# Fitting a nanobody to the strands and loops of uL24

An alanine, set between an aspartate and a serine, marks the start of a short loop on uL24, a protein of the large bacterial ribosomal subunit. That loop and the strands beside it form the site for a 116-residue nanobody. Every structure here is a model, and each gain, loss or draw is a computed estimate rather than a measurement.

The target sequence: MYKRVKIRKGDTVKVIAGGNKGKTGTVMQVLRKDDRVLVENVNMVTKHVKPSPANPQGGIEKKEAPIHISNVMVVDASGNATRIGRRRGDDGKLVRYSKKSDQSLN

The starting nanobody: EVQLVESGGGLVQAGGSLRLSCAASGSISDNTFMGWYRQAPGKQRVVVASIHGSSRIYYSNSVKGRFTISRDNAKNTVYLQMNSLKPEDTAVYYCWLLNGDFLSYWGQGTQVTVSS

Folding the sequences together gives this model.
Amino acid sequence: MYKRVKIRKGDTVKVIAGGNKGKTGTVMQVLRKDDRVLVENVNMVTKHVKPSPANPQGGIEKKEAPIHISNVMVVDASGNATRIGRRRGDDGKLVRYSKKSDQSLN
Amino acid sequence: EVQLVESGGGLVQAGGSLRLSCAASGSISDNTFMGWYRQAPGKQRVVVASIHGSSRIYYSNSVKGRFTISRDNAKNTVYLQMNSLKPEDTAVYYCWLLNGDFLSYWGQGTQVTVSS
Repeated sequence: MYKRVKIRKGDTVKVIAGGNKGKTGTVMQVLRKDDRVLVENVNMVTKHVKPSPANPQGGIEKKEAPIHISNVMVVDASGNATRIGRRRGDDGKLVRYSKKSDQSLN
Repeated sequence: EVQLVESGGGLVQAGGSLRLSCAASGSISDNTFMGWYRQAPGKQRVVVASIHGSSRIYYSNSVKGRFTISRDNAKNTVYLQMNSLKPEDTAVYYCWLLNGDFLSYWGQGTQVTVSS
């Protein structure tokens, strides 16, 4: 059985657990196999980048490390951290919505 | 600390237009929500429109198609173009910002009055 991740690239999330608790950021990427997300400027780690033809100097970069989806909540347009539901929109397609505010998330 | 300064409110006849501006100063990232709430007399303050990051935009159903939110990230300024105004749009309009630490900041509010 596989899990369906409701979080999409471009969503705003609030981190609700762990060392980054309280931080808010935009989802850059959803890692569906691991149930994790990359959140812009959140959970930053230091990576050592070796020299290469594309980056001859190499060096040290800070990059976002994955965060498990259980540790984030989506932020709706009113700024509420919320659970997500799905329903049919006016065009018959499934639309995500904020369970807290009933606002559409697309 | 963030400070928000609104401008552009006033009195207008139904069918008219106004453009609200809100300039944000202080420690601001491009990755913030900015937007507009409004509060009509005796009503709760409700979201009208918001913009997050580069392009994720929300409009309440009551203003969709009539209002346009936009953002100039270089100036940290959000705009609300309000067209086809109705008396029901009469409210105090507040600029709103939600930062990366989940903290909300509010402007002082600007009165918009739409006469019939």

Numbering runs sequentially along each chain, without an antibody scheme. Each round edits the nanobody and is compared with the baseline, the best design so far.

## Where CDR1 and CDR2 meet the strands

How does Phe33→Leu/His52→Phe/Asp101→Asn alter the interaction? It is predicted to enhance it, and the edits enter the baseline. In CDR1, Phe33 lies against the target's Thr12 and Val75, while leucine only grazes Asp76 and Ala77. In CDR2, His52 hydrogen-bonds to the target's Thr12 and Thr26, whereas phenylalanine just brushes Thr12. In CDR3, Asn101 trades a salt bridge to the target's Lys23 for a hydrogen bond. These thinner contacts do not explain the gain.

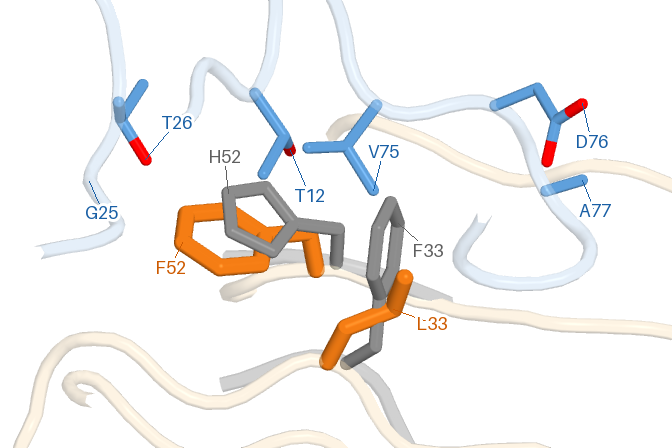
His52→Phe and Phe33→Leu near the target's Thr12, Thr26 and Val75, with old side chains gray, new ones orange and target residues blue. Here and below, any dashes link polar atoms that lie close in one sampled model; only those that persist from model to model count as bonds in the text.

What does Asn31→His/Gly100→His do to affinity? The prediction is little change, so the baseline stays. Asn31 in CDR1 hydrogen-bonds to the target's backbone at Thr24 and Glu40, and histidine finds no lasting partner. His100 in CDR3 keeps glycine's backbone bond to Thr24 and adds packing against the target's Lys23 and Asn41. Loss and gain may cancel.

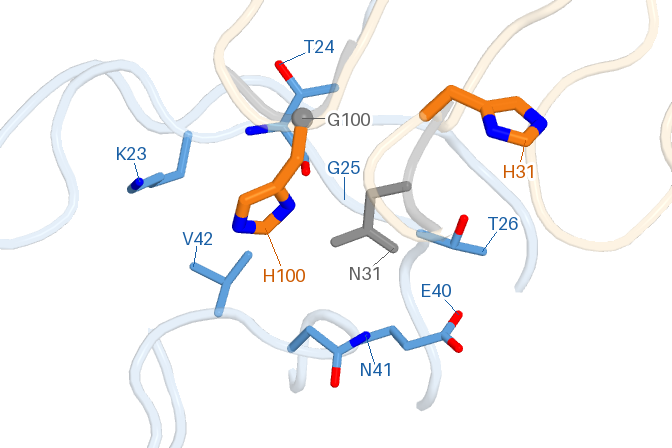
Gly100→His and Asn31→His beside the target's Lys23, Thr24, Glu40 and Asn41.

Is Phe52→His/Arg56→Leu an improvement or a liability? In the model it is a liability, and is dropped. His52 regains its packing on the target's Thr12 and Thr26 and a hydrogen bond to the latter. Leu56, also in CDR2, still rests on the target's Gly10 but gives up arginine's salt bridge to Asp11 and hydrogen bond to the Leu105 backbone. Those polar losses could outweigh escaping the like charge of the target's Arg96, though neither edit is tested alone.

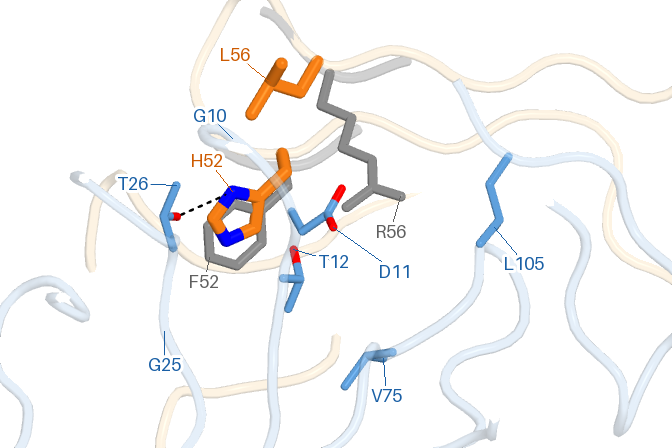
Arg56→Leu and Phe52→His with the target's Gly10, Asp11, Thr12, Thr26 and Leu105.

How is the interaction affected by Asn31→Arg/Ser55→Gly? It is predicted to be greatly enhanced, and both edits are carried forward. Arg31 loses asparagine's backbone hydrogen bonds without forming a steady contact, and CDR2 position 55 has none before or after. The gains appear elsewhere in CDR2: Ser50 settles against the target's Ala77, Phe52 against Asp76, and Ser54 hydrogen-bonds to the Gly10 backbone. A flexible glycine may let the loop reseat itself, but the credit belongs to the pair.

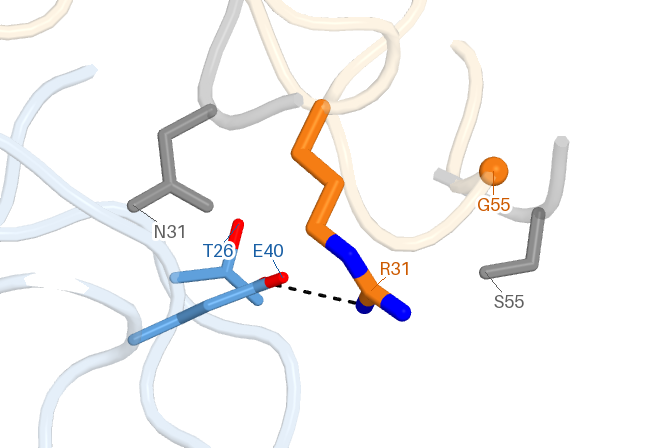
Asn31→Arg and Ser55→Gly near the target's Thr26 and Glu40, with the old binder laid onto the new pose.

## The CDR2 tip and the edge of CDR3

Does Gly53→Pro/Ser54→Thr change affinity? Probably not, by the prediction, and the baseline stands. Proline skims the target's Thr12 and Thr26 just as glycine does. Thr54 stays against the target's Gly10 but loses serine's hydrogen bond, suggesting that this bond is dispensable.

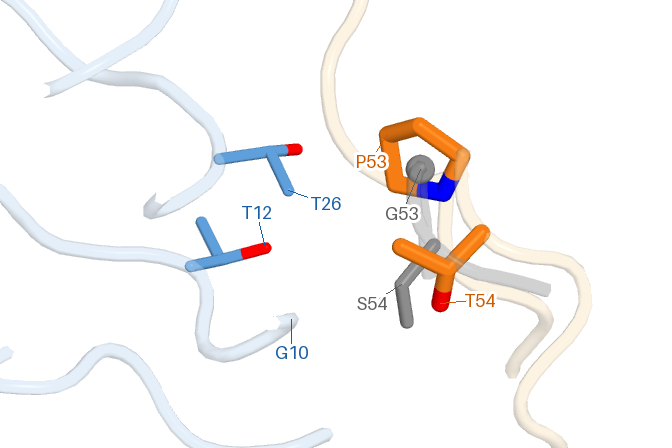
Ser54→Thr and Gly53→Pro facing the target's Gly10, Thr12 and Thr26.

Does Arg31→Gly/Ser54→Asn/Leu98→Tyr help or hurt binding? It is predicted to hurt badly, and is discarded. In the baseline, Arg31 has no steady partner, Ser54 sits on the target's Gly10, and Leu98 in CDR3 lightly touches its Val75 and Gly79. The variant cannot be placed reliably, so its contacts are unknown. Larger side chains at 54 or 98 may crowd the interface.

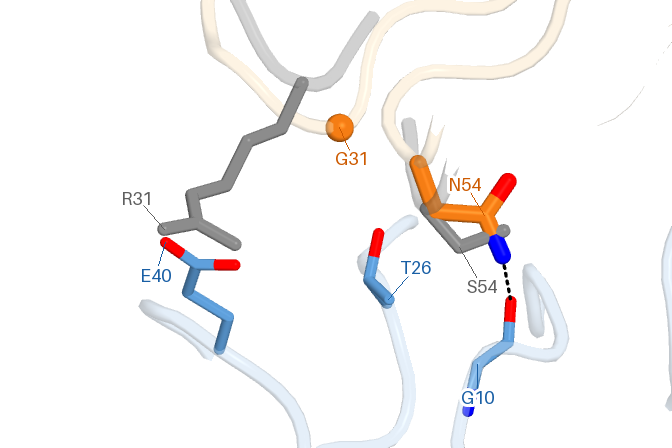
Ser54→Asn and Arg31→Gly with the target's Gly10, Thr26 and Glu40.

What becomes of the interaction with Ser54→Thr/Gly100→Gln? It is modelled as essentially unaltered, and the baseline is kept. Threonine again gives up the hydrogen bond to the target's Gly10 while staying in contact. Gln100 preserves the bond to the target's Thr24, which joins backbone to backbone and so needs no particular side chain.

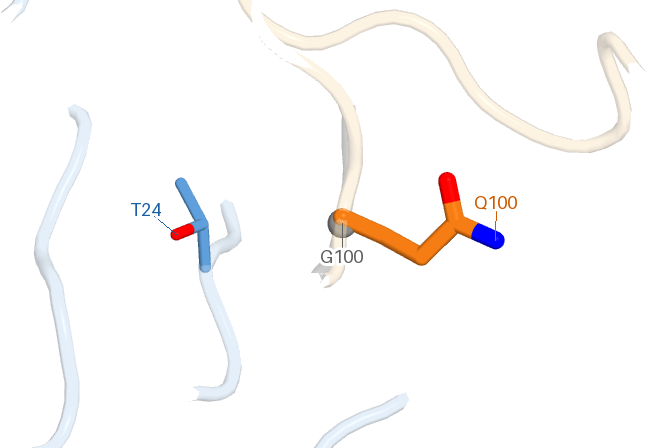
Gly100→Gln next to the target's Thr24.

## Around the target's Ala77 loop and Thr24 strand

How does Phe52→Leu/Trp96→Ile change affinity? It is expected to lower it sharply, so neither edit is kept. Phe52 covers the target's Asp76 and Ala77, and Trp96 in CDR3 spans Ala77, Ser78 and Gly79. With both rings gone, no dependable binding arrangement emerges. A loop with such small side chains plausibly suits broad, flat rings better than branched aliphatic groups.

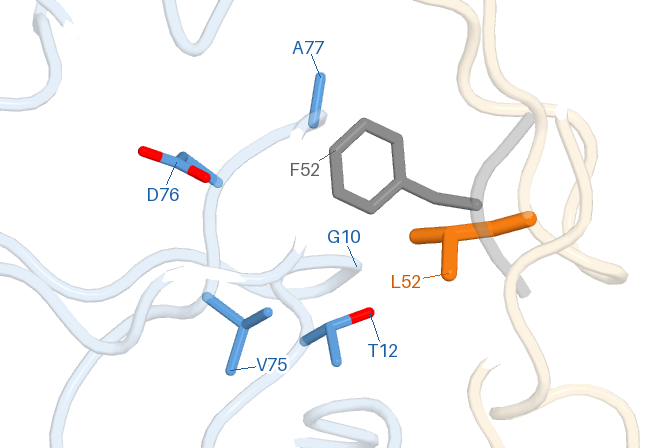
Phe52→Leu near the target's Thr12, Asp76 and Ala77, with the variant laid onto the earlier pose.

Is Gly53→Tyr/Asn99→Tyr an asset or a liability? It is a serious liability in the prediction, and is set aside. Where glycine hardly reaches the target, Tyr53 presses on Thr12, Thr24 and Gly25 and hydrogen-bonds to Thr24. CDR3 position 99 only grazes Thr24 either way, and the nanobody's Asn101 loses its bond to the target's Lys23. Since proline is tolerated at 53, bulk may be the trouble, disturbing the fit even as it adds contacts.

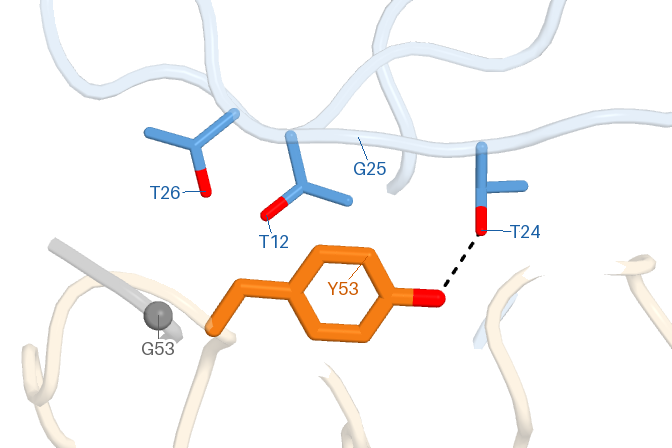
Gly53→Tyr against the target's Thr12, Thr24, Gly25 and Thr26.

How does Ser50→Val/Gly100→His alter the interaction? The model leaves it about the same, and the baseline holds. Valine cannot make serine's hydrogen bond to the target's Ala77 backbone, but it is compact and still nestles against that residue. His100 retains the backbone link to the target's Thr24, and the nanobody's Leu33 now leans on Thr12.

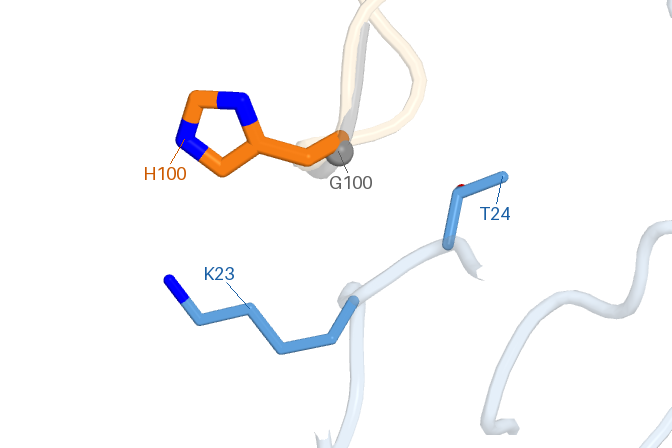
Gly100→His beside the target's Lys23 and Thr24.

What happens to affinity with Ser50→Trp/Leu98→Asn? Predicted affinity falls steeply, and the edits are rejected. The baseline's Ser50 fits closely against the target's Ala77, with Leu98 at the fringe of Val75 and Gly79. The variant has no trustworthy placement. Tryptophan may be too large where serine and valine fit, though a polar residue at 98 could also contribute.

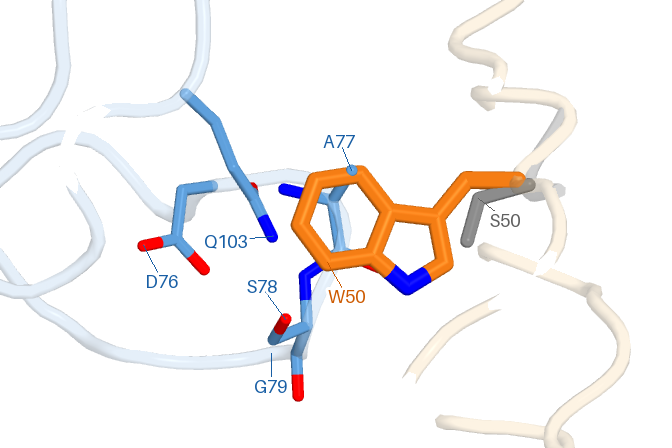
Ser50→Trp at the target's Asp76, Ala77, Ser78 and Gln103, with the variant laid onto the earlier pose.

Does Phe52→Ile/Gly53→Phe/Tyr58→Ser improve binding or weaken it? The model has it far weaker, and the baseline remains. The edits remove the Phe52 ring from the target's Asp76 and Ala77, take CDR2's Tyr58 off Ala77 and Gln103, and again put bulk at 53. The complex is too uncertain to read, and any of these could be responsible.

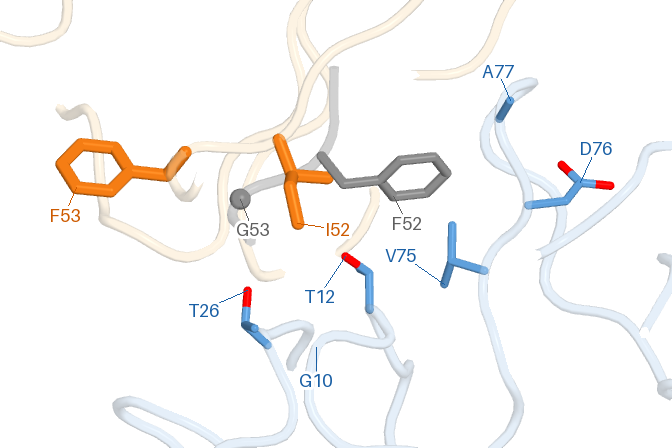
Phe52→Ile and Gly53→Phe near the target's Thr12, Thr26, Asp76 and Ala77, with the variant laid onto the earlier pose.

## CDR1 and the flanks of the site

How does the interaction respond to Arg31→Asn/Asn101→Asp/Phe102→Gly? It is computed to be roughly unaltered, so nothing is carried forward. Asn31 gains a hydrogen bond to the target's Glu40, while Asp101 only brushes Gly22 and Lys23, losing asparagine's bond to the lysine. Gly102 in CDR3 gives up phenylalanine's packing on the target's Lys14, Thr24 and Val75. A new backbone hydrogen bond between the nanobody's Asn99 and the target's Thr24 may partly compensate. The nanobody's Asp30 also comes near the like-charged Glu40.

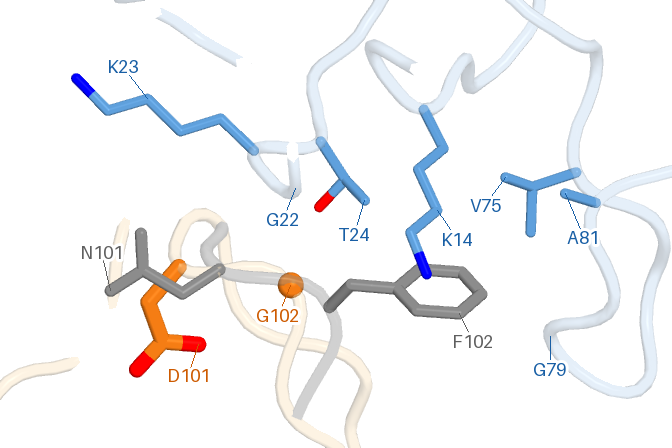
Phe102→Gly and Asn101→Asp with the target's Lys14, Lys23, Thr24 and Val75.

How does Asp30→Ser/Thr32→Tyr change affinity? It raises the predicted affinity, and both edits join the baseline. Neither CDR1 position holds a steady contact before or after, so direct contacts offer no explanation. Removing a negative charge in the neighborhood of the target's Glu40 might help, as might a change in loop shape.

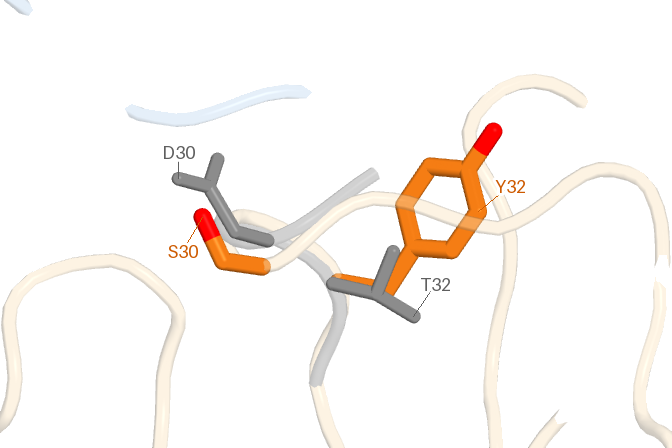
Thr32→Tyr and Asp30→Ser, with no target residue close enough to be drawn.

Is Phe52→Leu/Arg56→Asn a benefit or a liability? It is predicted to be a liability, and is not kept. Phe52 now rests on the target's Thr12, Asp76 and Ala77, whereas leucine merely skims Gly10 and Thr12. Asn56 loses arginine's hydrogen bond to the target's Leu105 backbone and only grazes Gly10. Both replacements seem to lack the reach of the originals.

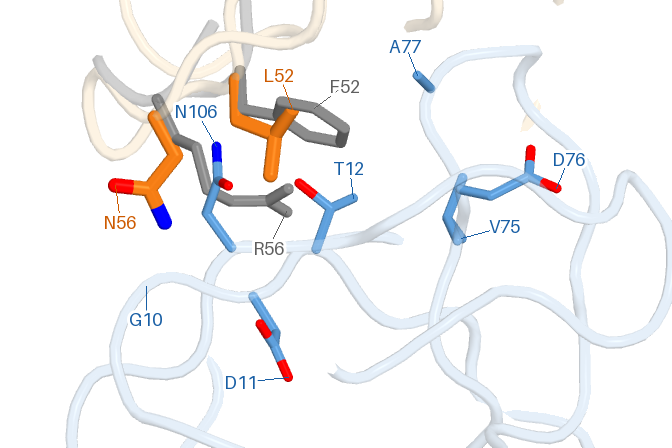
Phe52→Leu and Arg56→Asn among the target's Gly10, Thr12, Asp76 and Ala77.

How does Tyr58→Lys/Trp96→Tyr/Gly100→Arg alter the interaction? It is predicted to diminish it greatly, leaving the baseline in place. Tyr58 and Trp96 both lie against the target's Ala77, Gly100 bonds to its Thr24, and the variant yields no credible arrangement. Because position 100 accepts histidine and glutamine, the changed rings are likelier causes, although arginine's charge near the target's Lys23 could matter too.

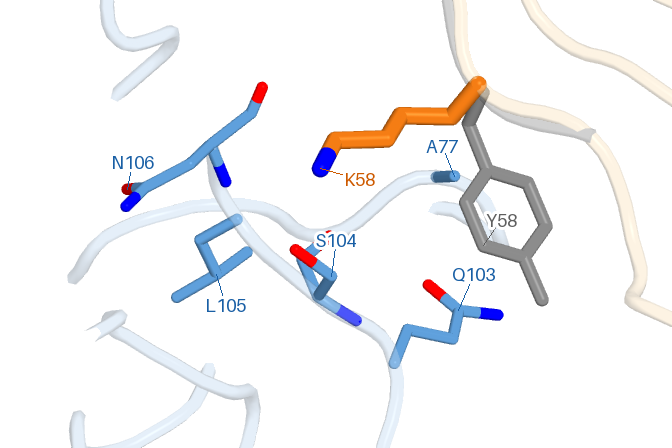
Tyr58→Lys near the target's Ala77, Gln103 and Leu105, with the variant laid onto the earlier pose.

## The whole interface

The best design carries Asp30→Ser/Asn31→Arg/Thr32→Tyr/Phe33→Leu/His52→Phe/Ser55→Gly/Asp101→Asn and is predicted to bind far better than the start. In its confidently modelled interface, Arg31 forms a salt bridge with the target's Glu40.

Its sequence: EVQLVESGGGLVQAGGSLRLSCAASGSISSRYLMGWYRQAPGKQRVVVASIFGSGRIYYSNSVKGRFTISRDNAKNTVYLQMNSLKPEDTAVYYCWLLNGNFLSYWGQGTQVTVSS

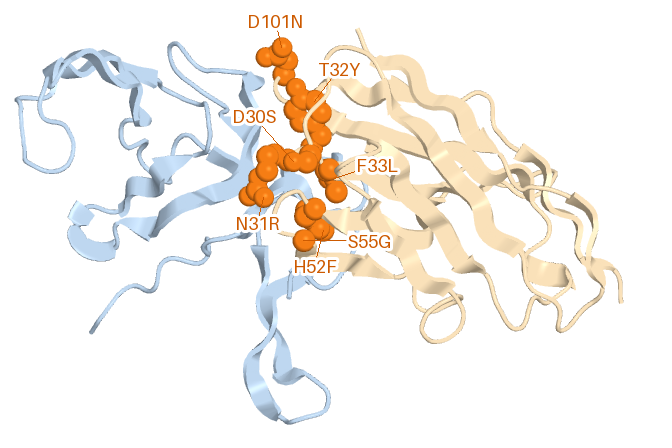
The final complex, with the target pale blue, the nanobody pale orange and side chains that differ from the start as orange spheres.

The predictions favor aromatic rings around the target's loop at Ala77, Ser78 and Gly79. The nanobody supplies Phe52, Tyr58 and Trp96, while framework Tyr37 hydrogen-bonds to the Ser78 backbone. Every variant that replaces one of the first three fares worse, though always alongside other edits. The models also favor a compact residue at 50, such as serine or valine, and a long arginine at 56 to reach the target's Leu105 backbone.

The edges are more forgiving. Nanobody position 100 binds the target's Thr24 through its backbone and accepts several side chains, 54 takes serine or threonine, and Asn101 and Phe102 can be lost together with Arg31 at little predicted cost. What the predictions argue against is bulk at 50 or 53, and stripping the rings from the target's Ala77 loop.